# Substitutions in a minibinder against an MmcQ-like protein

A protein surface that mixes lysines with aromatic and methionine side chains poses a double problem. A partner must cover the nonpolar groups while accommodating charged ones that are costly to remove from water. The target here, an MmcQ-like protein from Flavobacteriaceae, presented such a surface to a helical minibinder of 87 residues.

Target sequence: MDQGDCLRLSKSGIIVFARSNGVLTFGCSGKATKQAVQPVKKQKKMNIEEFRAYCIQKKGVTEEFPFDEHTLVFKVMGKMFALVALERIPSQANLKCDPEYGITLREEFDGVITPGYHMSKVHWNTLFLENLPPKLVFELIDHSFDLVVAKFTKKLKAEFDVLS

Starting binder: SREYIERKKEEFKEAAEEFYEKVEGKLERRGLAGGKYSKKSEAAYRKFLKDIEKVARNEPIENLEEYFEELYQEYEATILMLLGKAQ

In silico complex, binder last:
Amino acid sequence: MDQGDCLRLSKSGIIVFARSNGVLTFGCSGKATKQAVQPVKKQKKMNIEEFRAYCIQKKGVTEEFPFDEHTLVFKVMGKMFALVALERIPSQANLKCDPEYGITLREEFDGVITPGYHMSKVHWNTLFLENLPPKLVFELIDHSFDLVVAKFTKKLKAEFDVLS
Amino acid sequence: SREYIERKKEEFKEAAEEFYEKVEGKLERRGLAGGKYSKKSEAAYRKFLKDIEKVARNEPIENLEEYFEELYQEYEATILMLLGKAQ
Repeated sequence: MDQGDCLRLSKSGIIVFARSNGVLTFGCSGKATKQAVQPVKKQKKMNIEEFRAYCIQKKGVTEEFPFDEHTLVFKVMGKMFALVALERIPSQANLKCDPEYGITLREEFDGVITPGYHMSKVHWNTLFLENLPPKLVFELIDHSFDLVVAKFTKKLKAEFDVLS
Repeated sequence: SREYIERKKEEFKEAAEEFYEKVEGKLERRGLAGGKYSKKSEAAYRKFLKDIEKVARNEPIENLEEYFEELYQEYEATILMLLGKAQ
């Protein structure tokens, strides 16, 4: 099956934008900005450790290295919903996504949310973690997790539901 | 119907076999035939074949087509990642 790679951003396609209309200003806490009344830095950058911690606290989740020693995969009841290629820089993770929502995300976060690396471009996105708000990353983890759970067979759902 | 579902099951198995053979051909051209990625690819393929039969036996007929499709997507995701790592 052809994955339909239409347009791929270069390695430098990781772009951090600061919008002039009241949006965040990265790393410029010592500089005067037009939006100086708002604190610009209040959260740790999203990183692999926080991504992992959020995944493993979910019900039924295990982590494995099923492909090689550098590809960390999170599964719920044995079904893959997230993965991190630990060797890739900058830090990035793949998440399953509703196809239409995935397109919207890639358009909104051009160069920071991209079609899934080495995965179905229809069903998976790659997130460049350090360039995304942690709250959005957690929401997208939840989204991926929920999509996978929603597709459980009746037998698997019954097993999942009885976990504490 | 049962006849329809059996036909769909065989269609997914045929698609999986074709995909498996394409991937093994790519691994051979990369000089990786019989290596760890080839073994993992075969294991994933055999797991798919086992799972689709198990689901066909144990799940309600009205849900089977969706479940076959999900099993295939899971297999596809696994194999695409393996092929990407096999450089």

All structures and changes in binding were predicted, and none was measured.

In the starting model, the binder's third helix supplied most of the interface, running from target K151 and K96 to target F67, H118 and M119. The preceding binder loop lay against target T153 and K154. Each variant was built from, and compared with, the best design so far, called the parent sequence.

## D51E

Binder D51, in the second helix, had no persistent contact with the target. The calculation for D51E gave tighter binding, and the substitution was carried forward.

The glutamate made no lasting contact either, so the interface did not explain the gain. Glutamate suits a helix better than aspartate does and may have steadied the binder's fold.

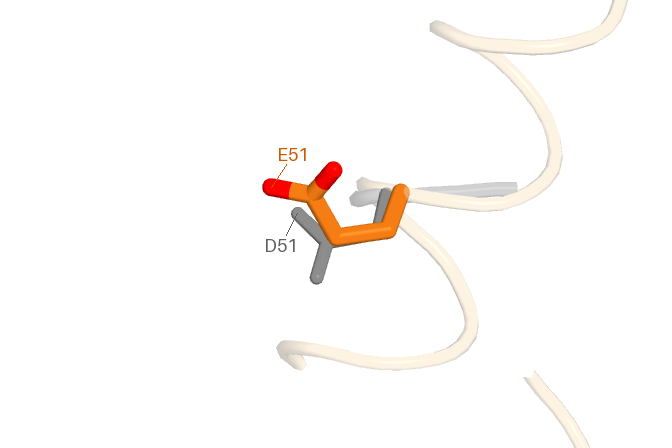
Binder D51E, with no target residue near enough to draw; close-ups show the old side chain in gray, the new one in orange and target residues in blue. Throughout, dashed lines are the polar contacts of just the one model drawn; the description keeps to bonds found in a majority of the models.

## L80F

Binder L80, in the third helix, rested against M119 in a target loop. The predicted verdict on L80F was much worsened binding, and leucine was retained.

The variant could not be placed reliably on the target, so its contacts were unknown. Phenylalanine is also hydrophobic, but its broad, rigid ring may have fitted poorly where leucine sat.

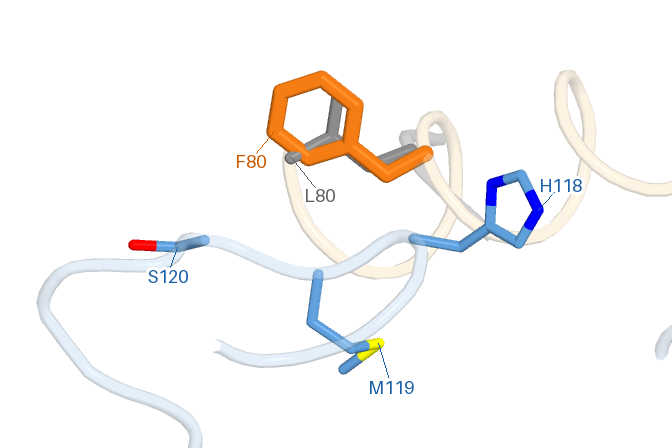
Binder L80F beside target H118, M119 and S120.

## K54E

Binder K54, in the second helix, held its positive charge close to that of target K155. In terms of predicted binding, K54E was an improvement over the parent sequence, and it was kept.

E54 formed no persistent salt bridge or other target contact. The likely benefit was relief of the repulsion between the lysines, since a charge can matter without touching its neighbor.

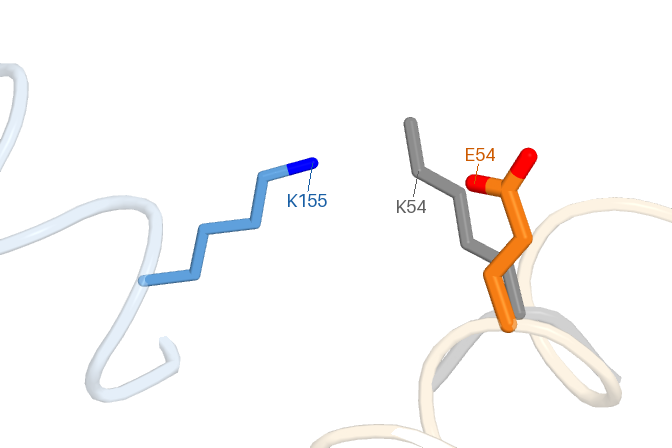
Binder K54E near target K155.

## Q73I

Binder Q73, in the third helix, lay against target H123. The Q73I variant was predicted to engage the target about as strongly as the parent sequence did, and it was not adopted.

Isoleucine preserved the H123 contact, suggesting that either side chain could cover the histidine. Binder E59, E66 and A77 also gained packing with target K154, K151 and W124, respectively, without a clear net benefit.

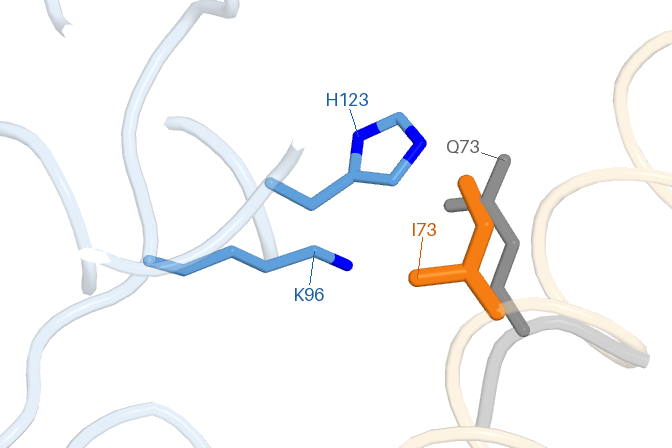
Binder Q73I with target K96 and H123.

## Y67E

Binder Y67, in the third helix, leaned on target T153. The Y67E form was expected to grip the target far less tightly, so tyrosine stayed.

No trustworthy binding arrangement emerged. An acid might seem suitable near so many target lysines, but the substitution removed a large ring that probably supported both the interface and the binder's own packing.

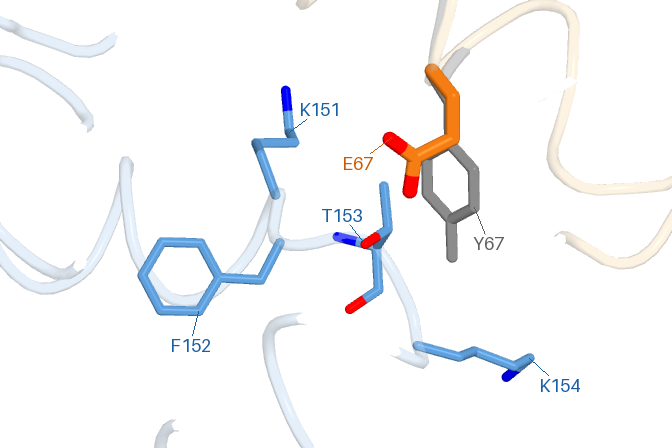
Binder Y67E, overlaid on the parent's pose, with target K151, F152, T153 and K154.

## I5A

Binder I5, in the first helix, made no lasting target contact. Binding computed for I5A was essentially unaltered, and the parent sequence stood.

Alanine likewise stayed clear of the target. The larger side chain was apparently dispensable here, though removing it offered no advantage.

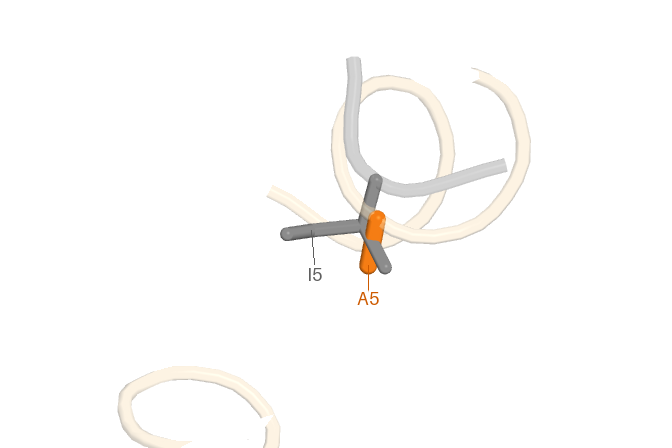
Binder I5A, with no target residue within drawing range.

## F19L+Y37F

Binder F19, in the first helix, had no persistent target contact, while Y37, in the second, grazed target F67 and D68. The modelled verdict on F19L+Y37F was improved binding, and both substitutions entered the parent sequence.

L19 remained off the interface, and F37 brushed only target F67. Elsewhere, binder E66 gained packing with target K151, binder A77 met target W124, and binder Q73 formed a hydrogen bond to target K96. Binder K40 lost its packing with target F67, and binder E59 its hydrogen bond to target T153. Altered packing within the binder may have adjusted its seating, but neither substitution was tested alone, so neither could be credited.

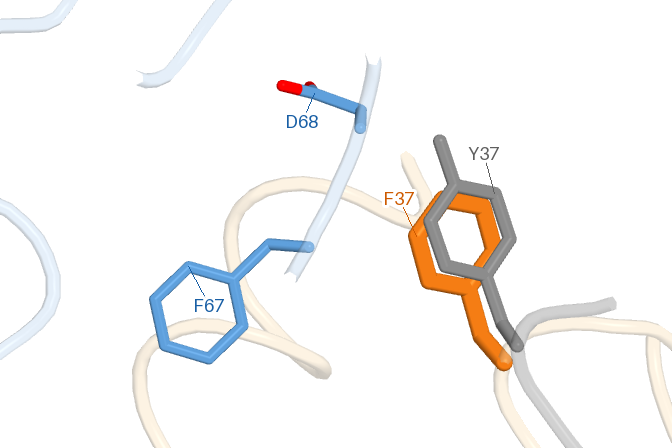
Binder Y37F beside target F67 and D68.

## E70R+E76S

In the third helix, binder E70 formed a salt bridge with target K96 and lay against K151, while binder E76 only skimmed target S120. For predicted binding, E70R+E76S was a large step backward, and both glutamates were retained.

The model found no dependable placement for this variant. Replacing an acid with arginine among target lysines was the likelier cause, although serine could also have weakened the helix. The paired change did not separate these effects.

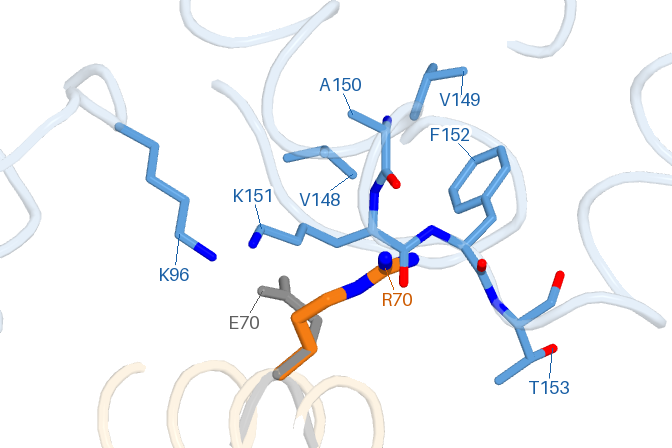
Binder E70R, overlaid on the parent's pose, with target K96 and V148 through T153.

## E59W

Binder E59, in the loop before the third helix, touched target T153 and hydrogen-bonded to the backbone of K154 and K155. The E59W variant was computed to engage the target much less strongly than the parent sequence did, and it was discarded.

Tryptophan lay against target T153 and K155, but the backbone hydrogen bonds disappeared, as did the packing of binder E66 with target K151. A carboxylate can accept hydrogen bonds from backbone NH groups, and nonpolar contact apparently could not replace them.

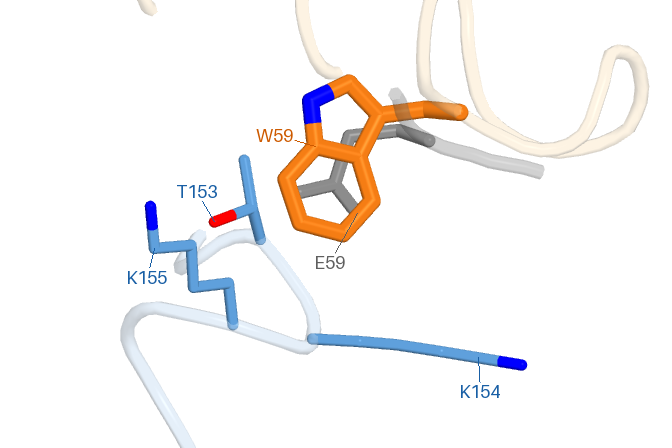
Binder E59W with target T153, K154 and K155.

## E74L

Binder E74, in the third helix, nestled against K79 and M80 on a target strand and hydrogen-bonded to the M80 backbone. The E74L form was predicted to hold the target far less tightly and was set aside.

The binder adopted a different pose, with leucine against target P66, F67 and V73. Because a leucine side chain cannot form hydrogen bonds, the shift suggested that the glutamate had helped fix the helix in position.

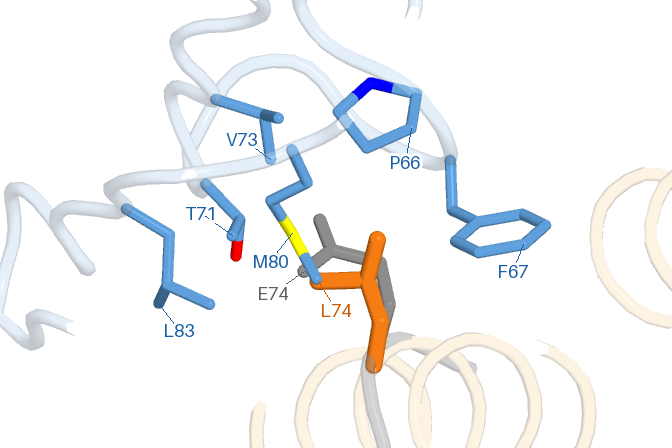
Binder E74L, with the parent binder overlaid on the new pose, among target P66, F67, T71, V73, M80 and L83.

## Q73I in the updated parent sequence

By this stage, binder Q73 hydrogen-bonded to target K96 as well as touching H123. Repeating Q73I gave practically unaltered computed binding, and glutamine again stayed.

Isoleucine kept the H123 contact but gave up the hydrogen bond. That bond probably contributed little overall, or was offset by the nonpolar packing of isoleucine.

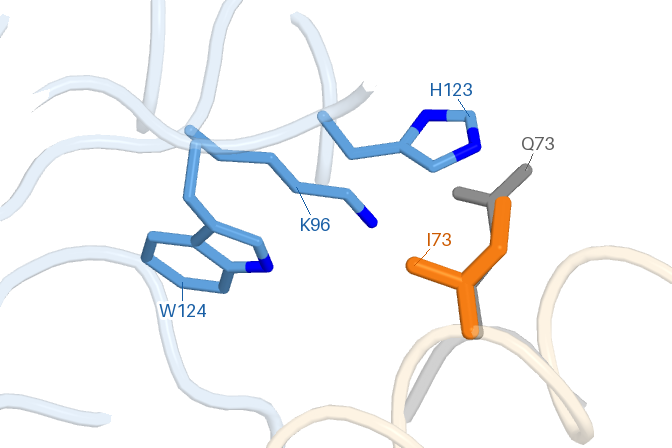
Binder Q73I with target K96, H123 and W124.

## G84T

Binder G84, near the end of the third helix, made only glancing contact with target H118. The predicted verdict on G84T was greatly worsened binding, so glycine remained.

Threonine pressed against H118 and hydrogen-bonded to it. However, the backbone hydrogen bond between binder M81 and target H118 was lost, along with the contacts of binder Q73 with target K96 and binder A77 with target W124. The added bulk probably pushed the helix out of its close fit.

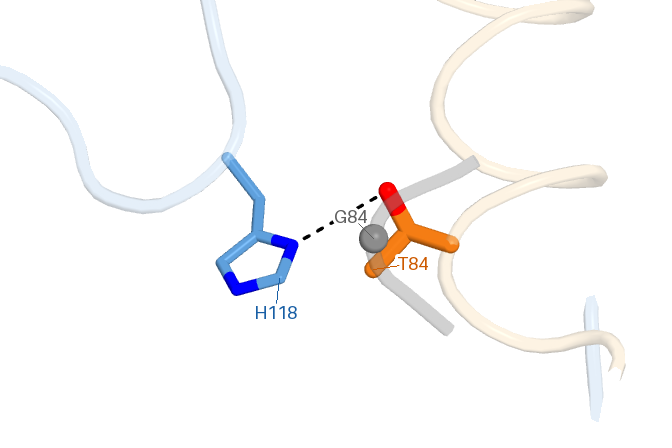
Binder G84T beside target H118.

## L80K

Binder L80 still rested on target M119. In terms of expected binding, L80K was a step backward from the parent sequence and was not kept.

Lysine merely brushed target H118, M119 and S120. Binder E66, Q73 and A77 also lost their respective packing with target K151, hydrogen bond to K96 and packing with W124. Together with L80F, this suggested that the position needed both leucine's nonpolar character and its shape.

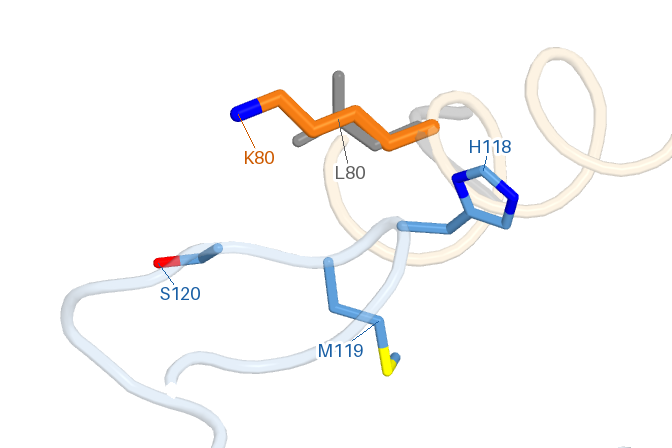
Binder L80K with target H118, M119 and S120.

## E59R+E66N

Binder E59 bonded to the backbone of target K154 and K155, while binder E66, in the third helix, lay along target K151 in a salt bridge. The E59R+E66N variant was predicted to engage the target far less strongly than the parent sequence did, and it was dropped.

R59 touched target T153 without the backbone hydrogen bonds, N66 scarcely reached target K151, and binder P60 lost contact with target K154. Removing acids and adding a positive charge probably suited this lysine-rich stretch poorly, although the share of each substitution was unresolved.

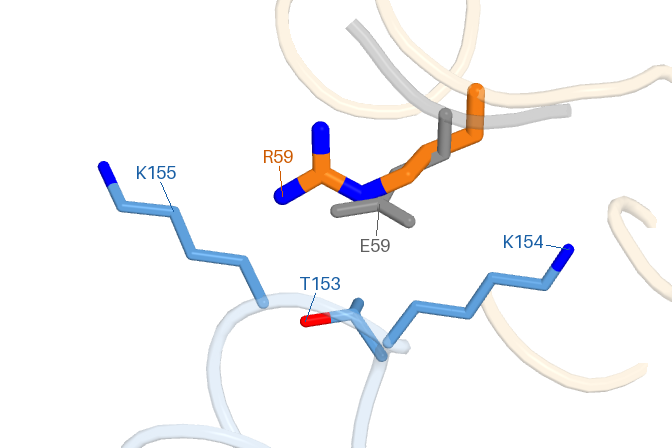
Binder E59R with target T153, K154 and K155.

## E74I

Binder E74 still lay against target K79 and M80, bonded to the latter's backbone. The E74I form was modelled as gripping the target much less tightly, and glutamate was retained.

Its position on the target was too uncertain to interpret. Since leucine had also fared badly, loss of the carboxylate was a likelier explanation than the particular shape of isoleucine.

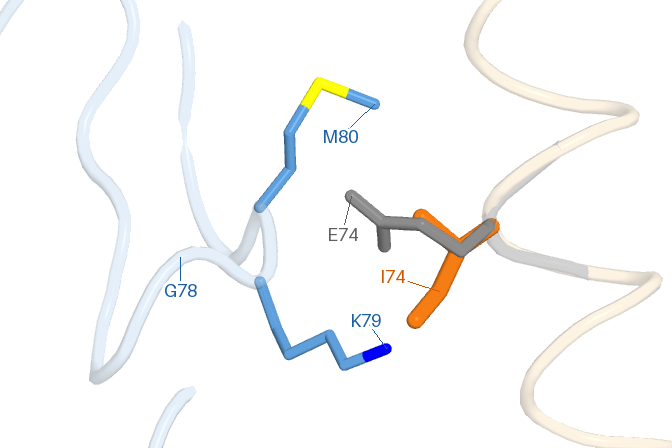
Binder E74I, overlaid on the parent's pose, with target G78, K79 and M80.

## The resulting design

The best design carried F19L+Y37F+D51E+K54E. It was predicted to bind far better than the starting binder, with a confidently modelled interface.

Final binder: SREYIERKKEEFKEAAEELYEKVEGKLERRGLAGGKFSKKSEAAYRKFLKEIEEVARNEPIENLEEYFEELYQEYEATILMLLGKAQ

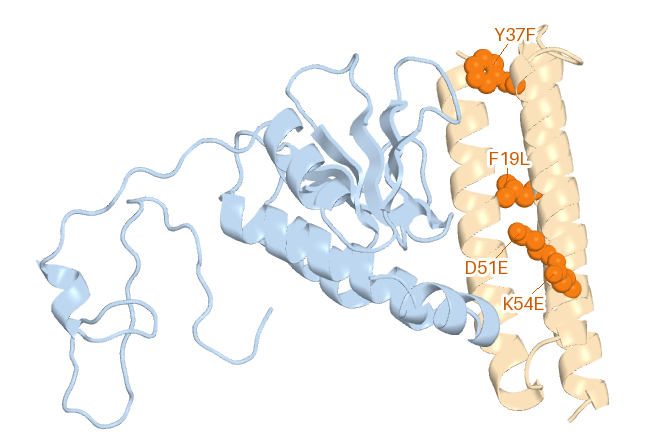
The whole final complex, with the target in pale blue, the binder in pale orange and side chains that differ from the start as orange spheres.

## What the predictions favor

The predictions favored acids facing the target's lysines and exposed backbone. Binder E59 bonded to the backbone of target K154 and K155, and binder E74 to that of target M80. Binder E66 and E70 paired with target K151 and K96, although each was changed only alongside another residue. Glutamate was also preferred to lysine at binder position 54, near target K155.

Shape mattered too. The models favored the ring of binder Y67 against target T153, leucine at binder position 80 against target M119, and glycine at binder position 84 beside target H118. Binder position 73 accepted glutamine or isoleucine. Binder T78, M81 and L82 covered target F67, and binder K85 paired with target E87, but these positions were not varied.

The changes to avoid, by these predictions, were positive charge facing the target's lysines, hydrophobic replacements for the backbone-binding glutamates, and bulk or charge beside target H118 and M119. The predicted gains came from outside the main contacts, with the central interface residues left intact.